Side-chain recognition between a nanobody and a CapF domain protein

The starting design was a 126-residue nanobody (VHH) set against a face of strands and loops on a Chitinophagaceae protein, the capsular polysaccharide assembling protein CapF C-terminal domain-containing protein. Residues are numbered sequentially along each chain, not by an antibody scheme.

Target: MVSVTPVTEIGADARGTTHVFDNDRTGQLMVTYRVAGSVSGRHYHTGRSPHKNPERLVLMSGTAVINWLHIETKATGSCTATAPAIIEIQPLAWHEVVAQTDIAVLELNSLKDGRGDTFNMEGNALY

Starting design: DVQLVESGGGLVQAGGSLRLSCAASGFTISDYDMYWGRQAPGKGREWVSGIYIYGSFTAYASSVKGRFTISRDNAKNTLYLQMNNLKPEDTALYYCVKFIPLSELGPNGEGGILYWGQGTQVTVSS

A model of the two together, with the target as the first chain:
């Protein structure tokens, strides 16, 4: 339900590293910063928008744990993402993102992609 | 007034078992999602396991799944971590952790912050 894929490194030198990934999502995207010891998400989507089927996040810095539960099958899991990484979250996966360090995230979706399609564990709409 | 007091740590040989306890006060443990975390020497804090109110489920880091079991006793207001088949890499300071939800909900979902206890040391010798 949740996968983590390292972003490919193509170069490194005394200034740092460069990584690349392919992207086909357009329009408004979101940049999100979270402090170490915070927890975000704690919701699921049904995937009405293509940009929530799957939800795709790019972890740009830091380390996070993604804990998840599939609302229908009740399967559970936990993934660790270390930047730079792409995190994909399938529809019906309730998930939380636990910031192990300070993190920076590029979300390959907009708020509109989740409007009317964001639910808590009890199935109540959040916005 | 919130306190988390961990106990049950100690020195154990590889392959052994320990049960950690976390006595909670200042809140009712059954009202909150609770976690265990740990910090090995020279490393950052690591999430280990969680127990969740809604969904009635538990979750584990891949490094401990199948060996550790999180549980709670609501009558004693206590969280437990049963640790079996311990390995030297499990050596760490282990923390009881409370999820504290934020009162504001937003487009980023139901978020919050973590409150960590004082910790109990677990040392696994080879």
């Amino acid at each position: 339900m949740v996968s983590v894929t390292p972003v490919t490194e193509i170069g490194a030198d005394a200034r740092g590293t460069t990584h690349v990934f392919d992207n086909d999502r357009t329009g408004q995207l979101m940049v999100t910063y979270r402090v170490a010891g915070s927890v975000s998400g704690r919701h699921y989507h049904t995937g009405r928008s293509p940009h929530k089927n799957p939800e795709r996040l790019v972890l740009m810095s830091g380390t996070a744990v993604i804990n998840w539960l599939h609302i229908e099958t009740k399967a559970t899991g936990s993934c660790t993402a270390t930047a730079p990484a792409i995190i994909e979250i399938q529809p019906l996966a309730w998930h939380e993102v636990v910031a192990q360090t300070d993190i920076a995230v590029l979300e390959l979706n907009s708020l509109k992609d989740g409007r009317g399609d964001t639910f808590n564990m009890e199935g109540n709409a959040l916005y | 007034d919130v306190q988390l007091v961990e106990s049950g740590g100690g020195l154990v040989q590889a392959g052994g078992s320990l049960r950690l306890s976390c006595a909670a006060s200042g809140f009712t443990i059954s009202d909150y999602d609770m976690y265990w975390g740990r910090q090995a020497p020279g490393k950052g804090r690591e999430w280990v396991s969680g127990i969740y109110i809604y969904g009635s489920f538990t979750a584990y880091a891949s490094s401990v799944k199948g060996r550790f079991t999180i549980s709670r006793d609501n009558a004693k207001n206590t969280l437990y971590l049963q640790m079996n088949n311990l390995k030297p890499e499990d050596t760490a300071l282990y923390y009881c952790v409370k999820f504290i939800p934020l009162s504001e909900l937003g487009p980023n979902g139901e978020g919050g912050i973590l409150y960590w206890g004082q910790g109990t040391q677990v040392t696994v010798s080879s």

In CDR1, binder D33 formed a salt bridge with target R42, and binder Y35 hydrogen-bonded to target R42 and E96. CDR2 and framework W47 covered the target surface around N67, W94 and M121, while CDR3 ran along target G37, V39 and G41, pairing backbone with backbone.

Every structure and binding effect here is a model's prediction, presumably a reasonable guess but never a measurement. Each candidate carried one substitution in the incumbent, the best design up to that point.

1. The first substitution was F99->D in CDR3, where the phenylalanine lay against target V39 and R42. Predicted affinity for the target was greatly reduced, and the starting design was kept. No reliable pose emerged. Although aspartate could in principle pair with arginine, it probably could not replace a broad nonpolar face resting on valine and the arginine side chain.

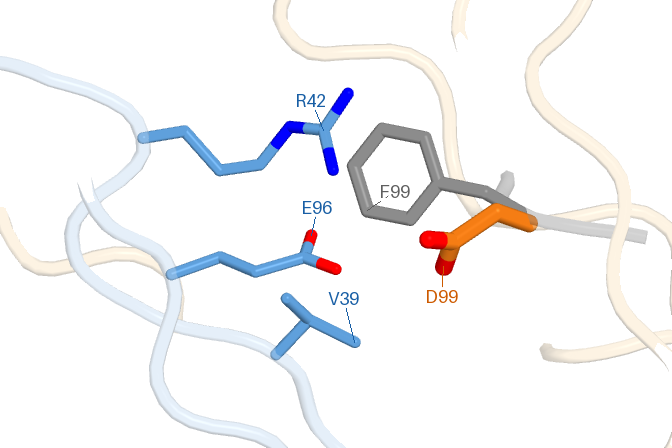
F99->D laid onto the earlier pose near target V39, R42 and E96, with the old side chain gray, the new one orange and target residues blue. The close-ups each come from a single predicted structure, whose polar contacts are dashed; a bond that most other predictions lack is treated as absent in the text.

2. Y52->M replaced a CDR2 tyrosine that hydrogen-bonded to target N67 and E96 and leaned on W94 and E96. With methionine introduced, the computed affinity fell sharply, and the incumbent stayed. M52 touched only target N67. Binder Y35 lost its bond to target R42, and binder D33 sat near the like-charged target E96. Removing both ring and hydroxyl apparently unsettled the polar network, which a new backbone bond from binder N108 to target R34 did not offset.

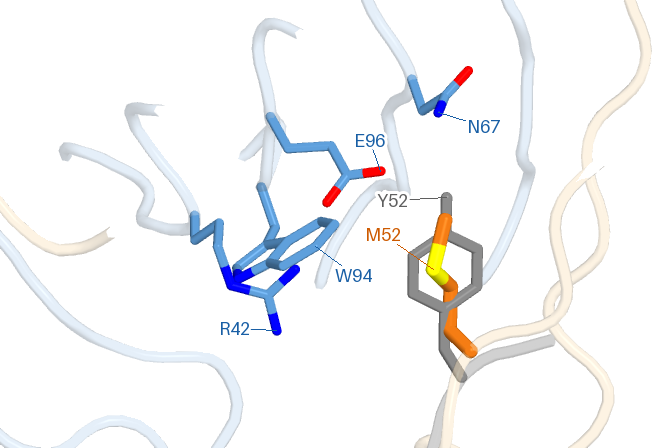
Y52->M with target R42, N67, W94 and E96.

3. T58->S removed a methyl group from a CDR2 residue that only grazed target T76. Relative to the incumbent, it weakened the predicted association and was dropped. Serine grazed the same residue, so the contacts did not explain the loss. Threonine's branching may have helped to hold the local backbone.

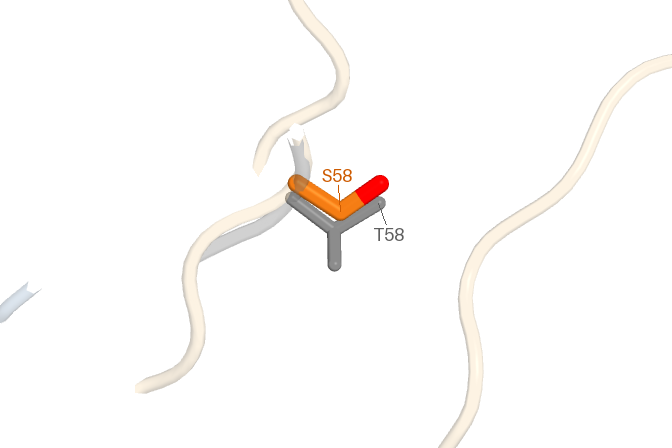
T58->S, with no target residue near enough to be drawn.

4. F57->W enlarged the CDR2 ring that rested on target L69, T76, W94 and M121. Modelled affinity improved, and this candidate became the incumbent. Tryptophan kept those neighbours and also reached target N67 and W68, suggesting that the largely nonpolar patch had room for a wider ring. The gain came despite the loss of the backbone bond between binder E110 and target G41.

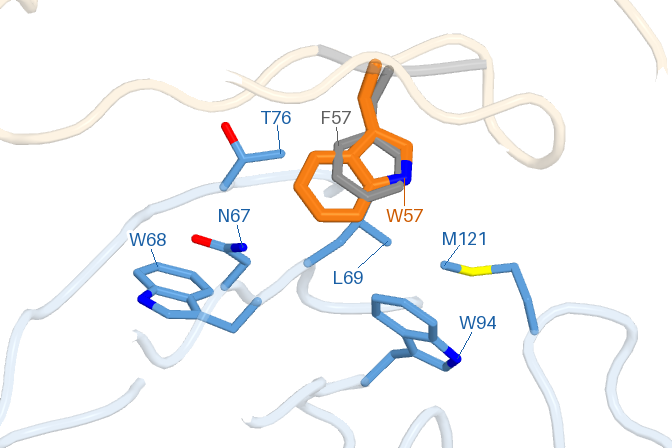
F57->W among target N67, W68, L69, T76, W94 and M121.

5. Y35->F deleted the hydroxyl of the CDR1 tyrosine bonded to target R42 and E96. The predicted affinity fell steeply, and the W57 design remained the incumbent. The candidate could not be placed with confidence. Since the ring was preserved, the loss pointed to the hydroxyl, which can both accept a hydrogen bond from arginine and donate one to glutamate.

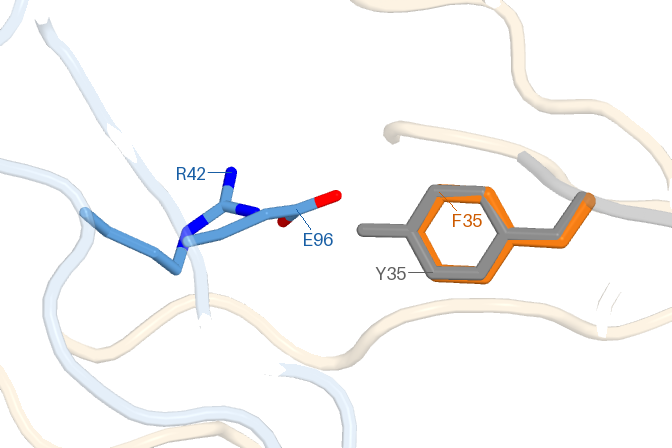
Y35->F superimposed on the earlier pose, beside target R42 and E96.

6. L114->T altered a CDR3 residue that made a backbone hydrogen bond with target G37 and nestled against G37 and V39. It greatly weakened the modelled association and was set aside. No dependable pose was found. Threonine offers the same backbone groups, so the likely deficit was leucine's longer nonpolar side chain.

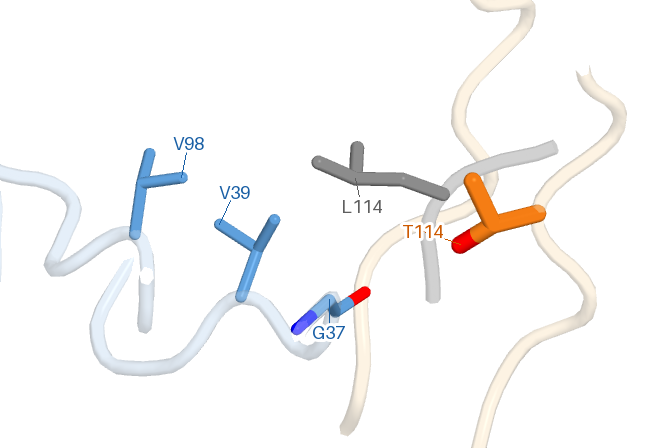
L114->T overlaid on the earlier pose, with target G37, V39 and V98.

7. L114->R put a long, charged side chain at the same site beside target G37 and V39. Expected affinity was much reduced, and leucine was retained. The placement was again uncertain. Together with the threonine result, this suggested that length alone was insufficient and that the patch preferred a hydrocarbon.

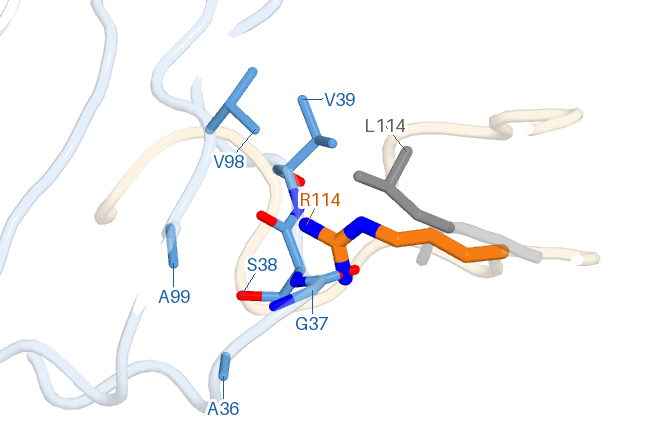
L114->R laid onto the earlier pose, with target G37, S38, V39 and V98 among the residues drawn.

8. Y35->M exchanged the tyrosine bridging target R42 and E96 for a flexible, nonpolar chain. The computed affinity dropped far below that of the incumbent, which stood. The model settled on no convincing complex, plausibly because methionine, like phenylalanine, had no hydroxyl for the two charged groups.

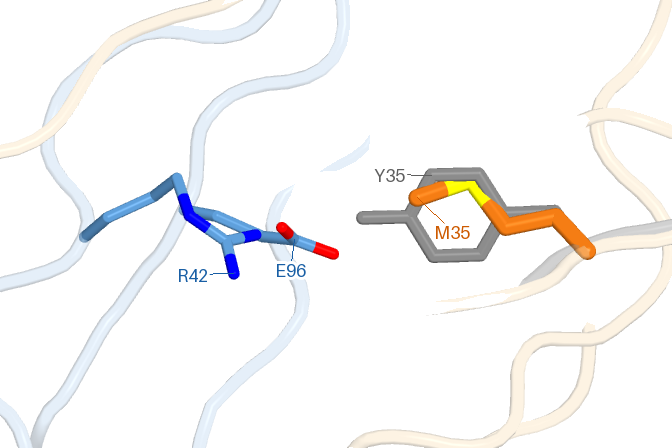
Y35->M placed on the earlier pose, near target R42 and E96.

9. Y35->R offered a positive charge to the same target pair, R42 and E96. It severely weakened the predicted association and was not kept. No trustworthy pose resulted. Arginine might have paired with E96, but it could not accept a hydrogen bond from R42 and would probably have repelled it.

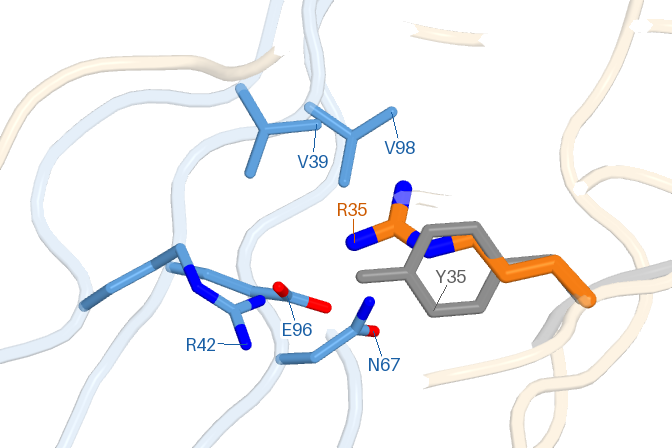
Y35->R on the earlier pose, with target V39, R42, N67, E96 and V98.

10. G112->L added a side chain to the CDR3 glycine whose backbone bonded to that of target V39. Modelled affinity was greatly reduced, and the incumbent was unchanged. The binding arrangement became uncertain. Glycine permits close approach and unusual backbone angles, and leucine may have denied either.

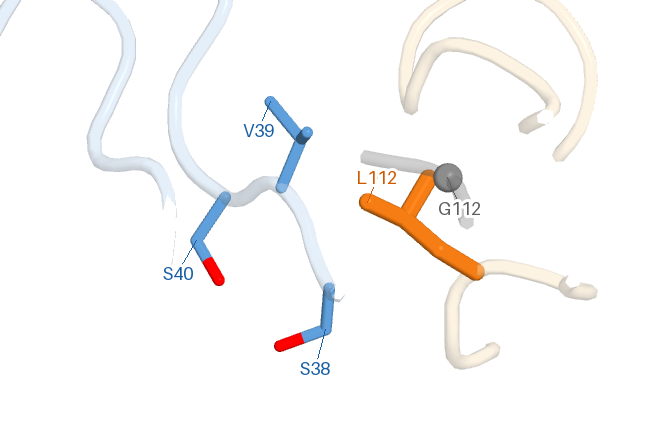
G112->L beside target S38, V39 and S40.

11. E110->P changed a CDR3 glutamate that, in the incumbent, lay against target L126. With proline introduced, the predicted affinity rose, and the candidate took over as incumbent. P110 kept the L126 contact and restored the backbone bond to target G41, necessarily through its carbonyl, as proline lacks an amide hydrogen. Binder N108 gained packing and a backbone bond with target R34, while binder P107 drew away from target L111. Proline may have stiffened the loop in a suitable shape.

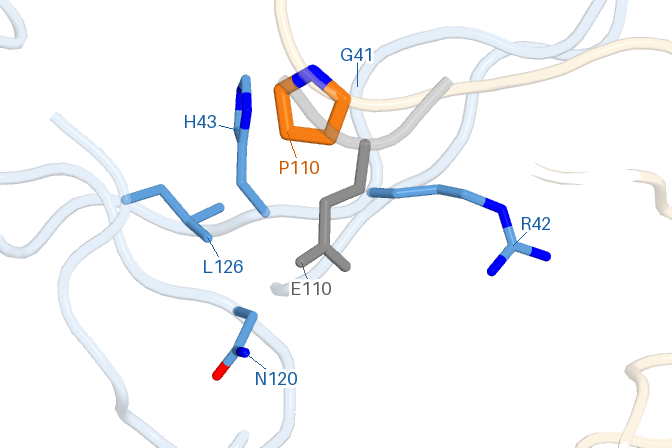
E110->P with target G41, R42, H43, N120 and L126.

12. N108->S shortened the CDR3 residue that now touched target R34 and bonded to it through the backbone. The computed association weakened, so the design with W57 and P110 was retained. Serine only brushed R34 and the bond disappeared, although binder W47 gained contact with target S78. The smaller side chain perhaps supported this turn of the loop less well.

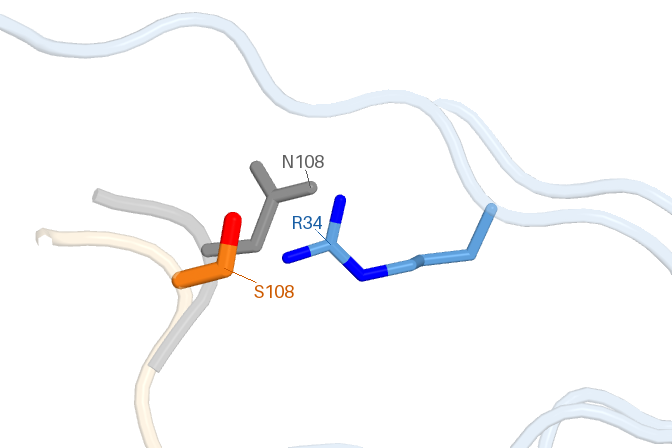
N108->S near target R34.

13. Y35->M was tried again, now alongside P110, with the tyrosine still bonded to target R42 and E96. Predicted affinity was heavily reduced, and the candidate was discarded. Once more there was no credible pose, so the altered CDR3 evidently did not compensate for the missing tyrosine.

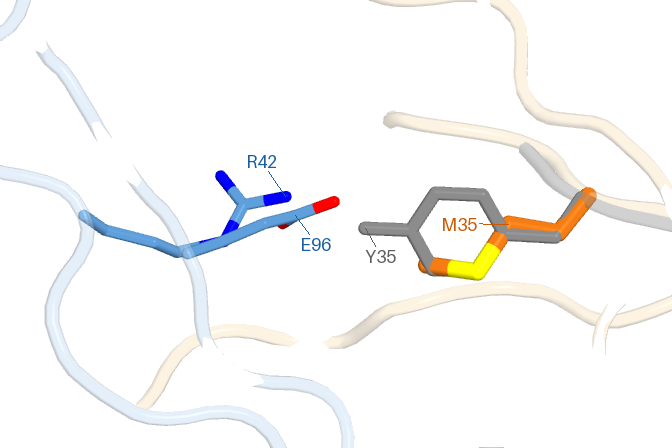
Y35->M overlaid on the earlier design's pose, with target R42 and E96.

14. F99->V placed a small hydrophobic residue where the CDR3 ring met target V39 and R42. The expected affinity fell sharply, and phenylalanine stayed. The complex could not be modelled reliably. Nonpolar character alone seemed inadequate, since valine, like aspartate, lacked the reach and flat face of the ring.

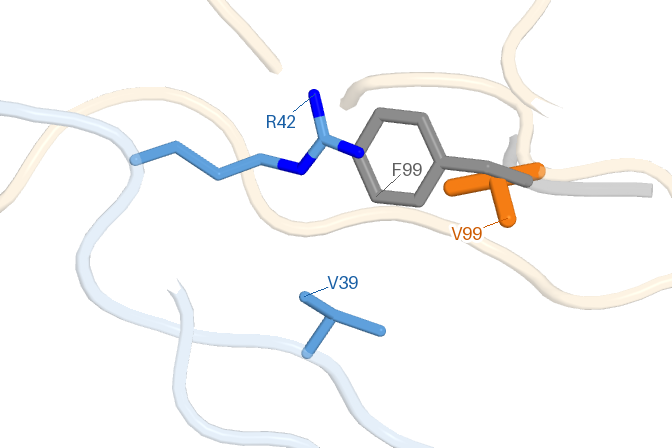
F99->V laid onto the earlier pose, beside target V39 and R42.

15. G112->T introduced a small, branched, polar side chain at the backbone pairing with target V39. It greatly weakened the modelled association and was rejected. As with leucine, no firm placement emerged. That two such different residues fared alike suggested a need for glycine's small size or flexibility.

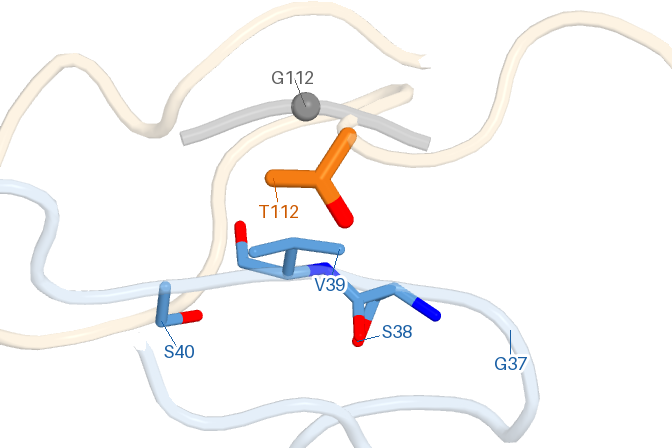
G112->T superimposed on the earlier pose, with target G37, S38, V39 and S40.

16. F99->D was repeated in the design bearing W57 and P110, where the ring still covered target V39 and R42. Computed affinity was again far lower, and the incumbent held. The pose was unresolved, consistent with a need for the ring in either background.

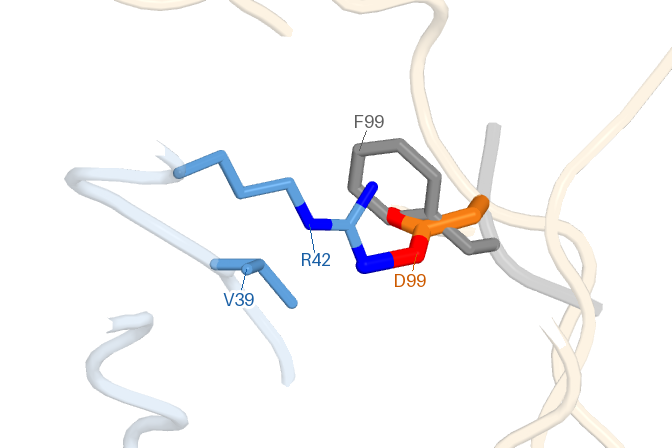
F99->D near target V39 and R42.

17. P107->Y replaced a CDR3 proline that by now only skimmed target L111. With tyrosine introduced, the predicted affinity rose, and the candidate became the incumbent. Y107 made no persistent contact with the target. Binder N108 lost its hold on target R34, and binder P110 its bond to target G41. The contacts therefore did not account for the gain, which may have arisen within the loop itself.

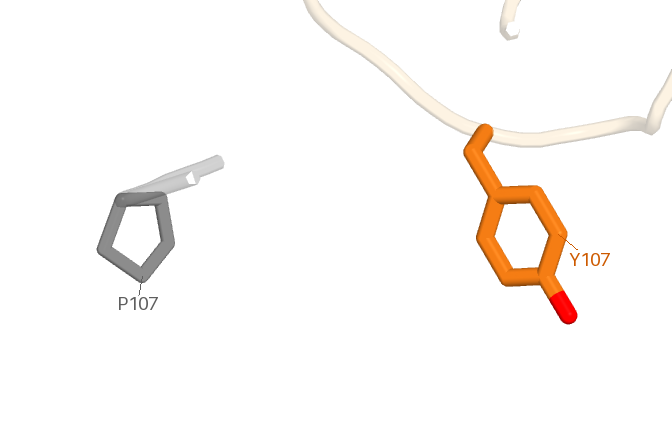
P107->Y with the old binder laid onto the new pose, and no target residue close enough to be drawn.

The best design overall combined F57->W, E110->P and P107->Y. Its interface was modelled with confidence, and it was predicted to bind far better than the starting design.

Final design: DVQLVESGGGLVQAGGSLRLSCAASGFTISDYDMYWGRQAPGKGREWVSGIYIYGSWTAYASSVKGRFTISRDNAKNTLYLQMNNLKPEDTALYYCVKFIPLSELGYNGPGGILYWGQGTQVTVSS

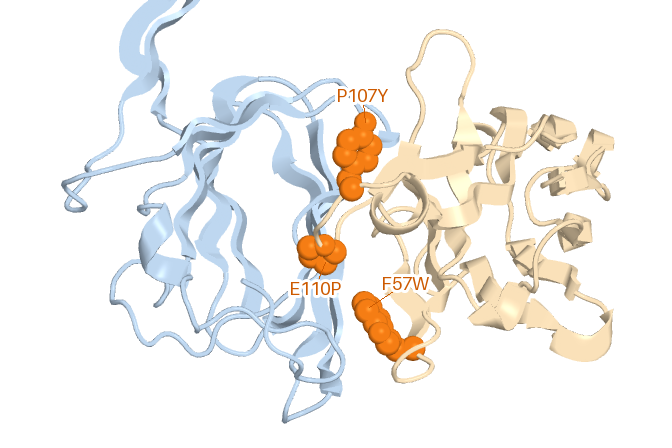
The final complex, with the target pale blue, the binder pale orange and the side chains that differ from the start as orange spheres.

On this target, the predictions favored a polar centre flanked by close nonpolar packing. At the centre, binder Y35 supplied a hydroxyl to target R42 and E96, binder Y52 bonded to target N67 and E96, and binder F99 laid a ring over target V39 and R42. Binder D33 kept its salt bridge to target R42, and binder W47 and Y54 lay at the flanks, although none of these three was varied. The patch around target L69, W94 and M121 suited a broad tryptophan at binder position 57. Along target G37 to V39, the predictions favored glycine at binder position 112 and leucine at 114, each paired through its backbone. Proline was preferred at binder position 110, ending against target R42 and L126, as was tyrosine at 107, for reasons less clear.

The predictions weighed most heavily against removing the hydroxyl at binder position 35, giving up the aromatic residue at 52 or 99, adding a side chain at 112, or making 114 polar or charged. Less strongly, they disfavored trimming binder T58 or N108 to serine.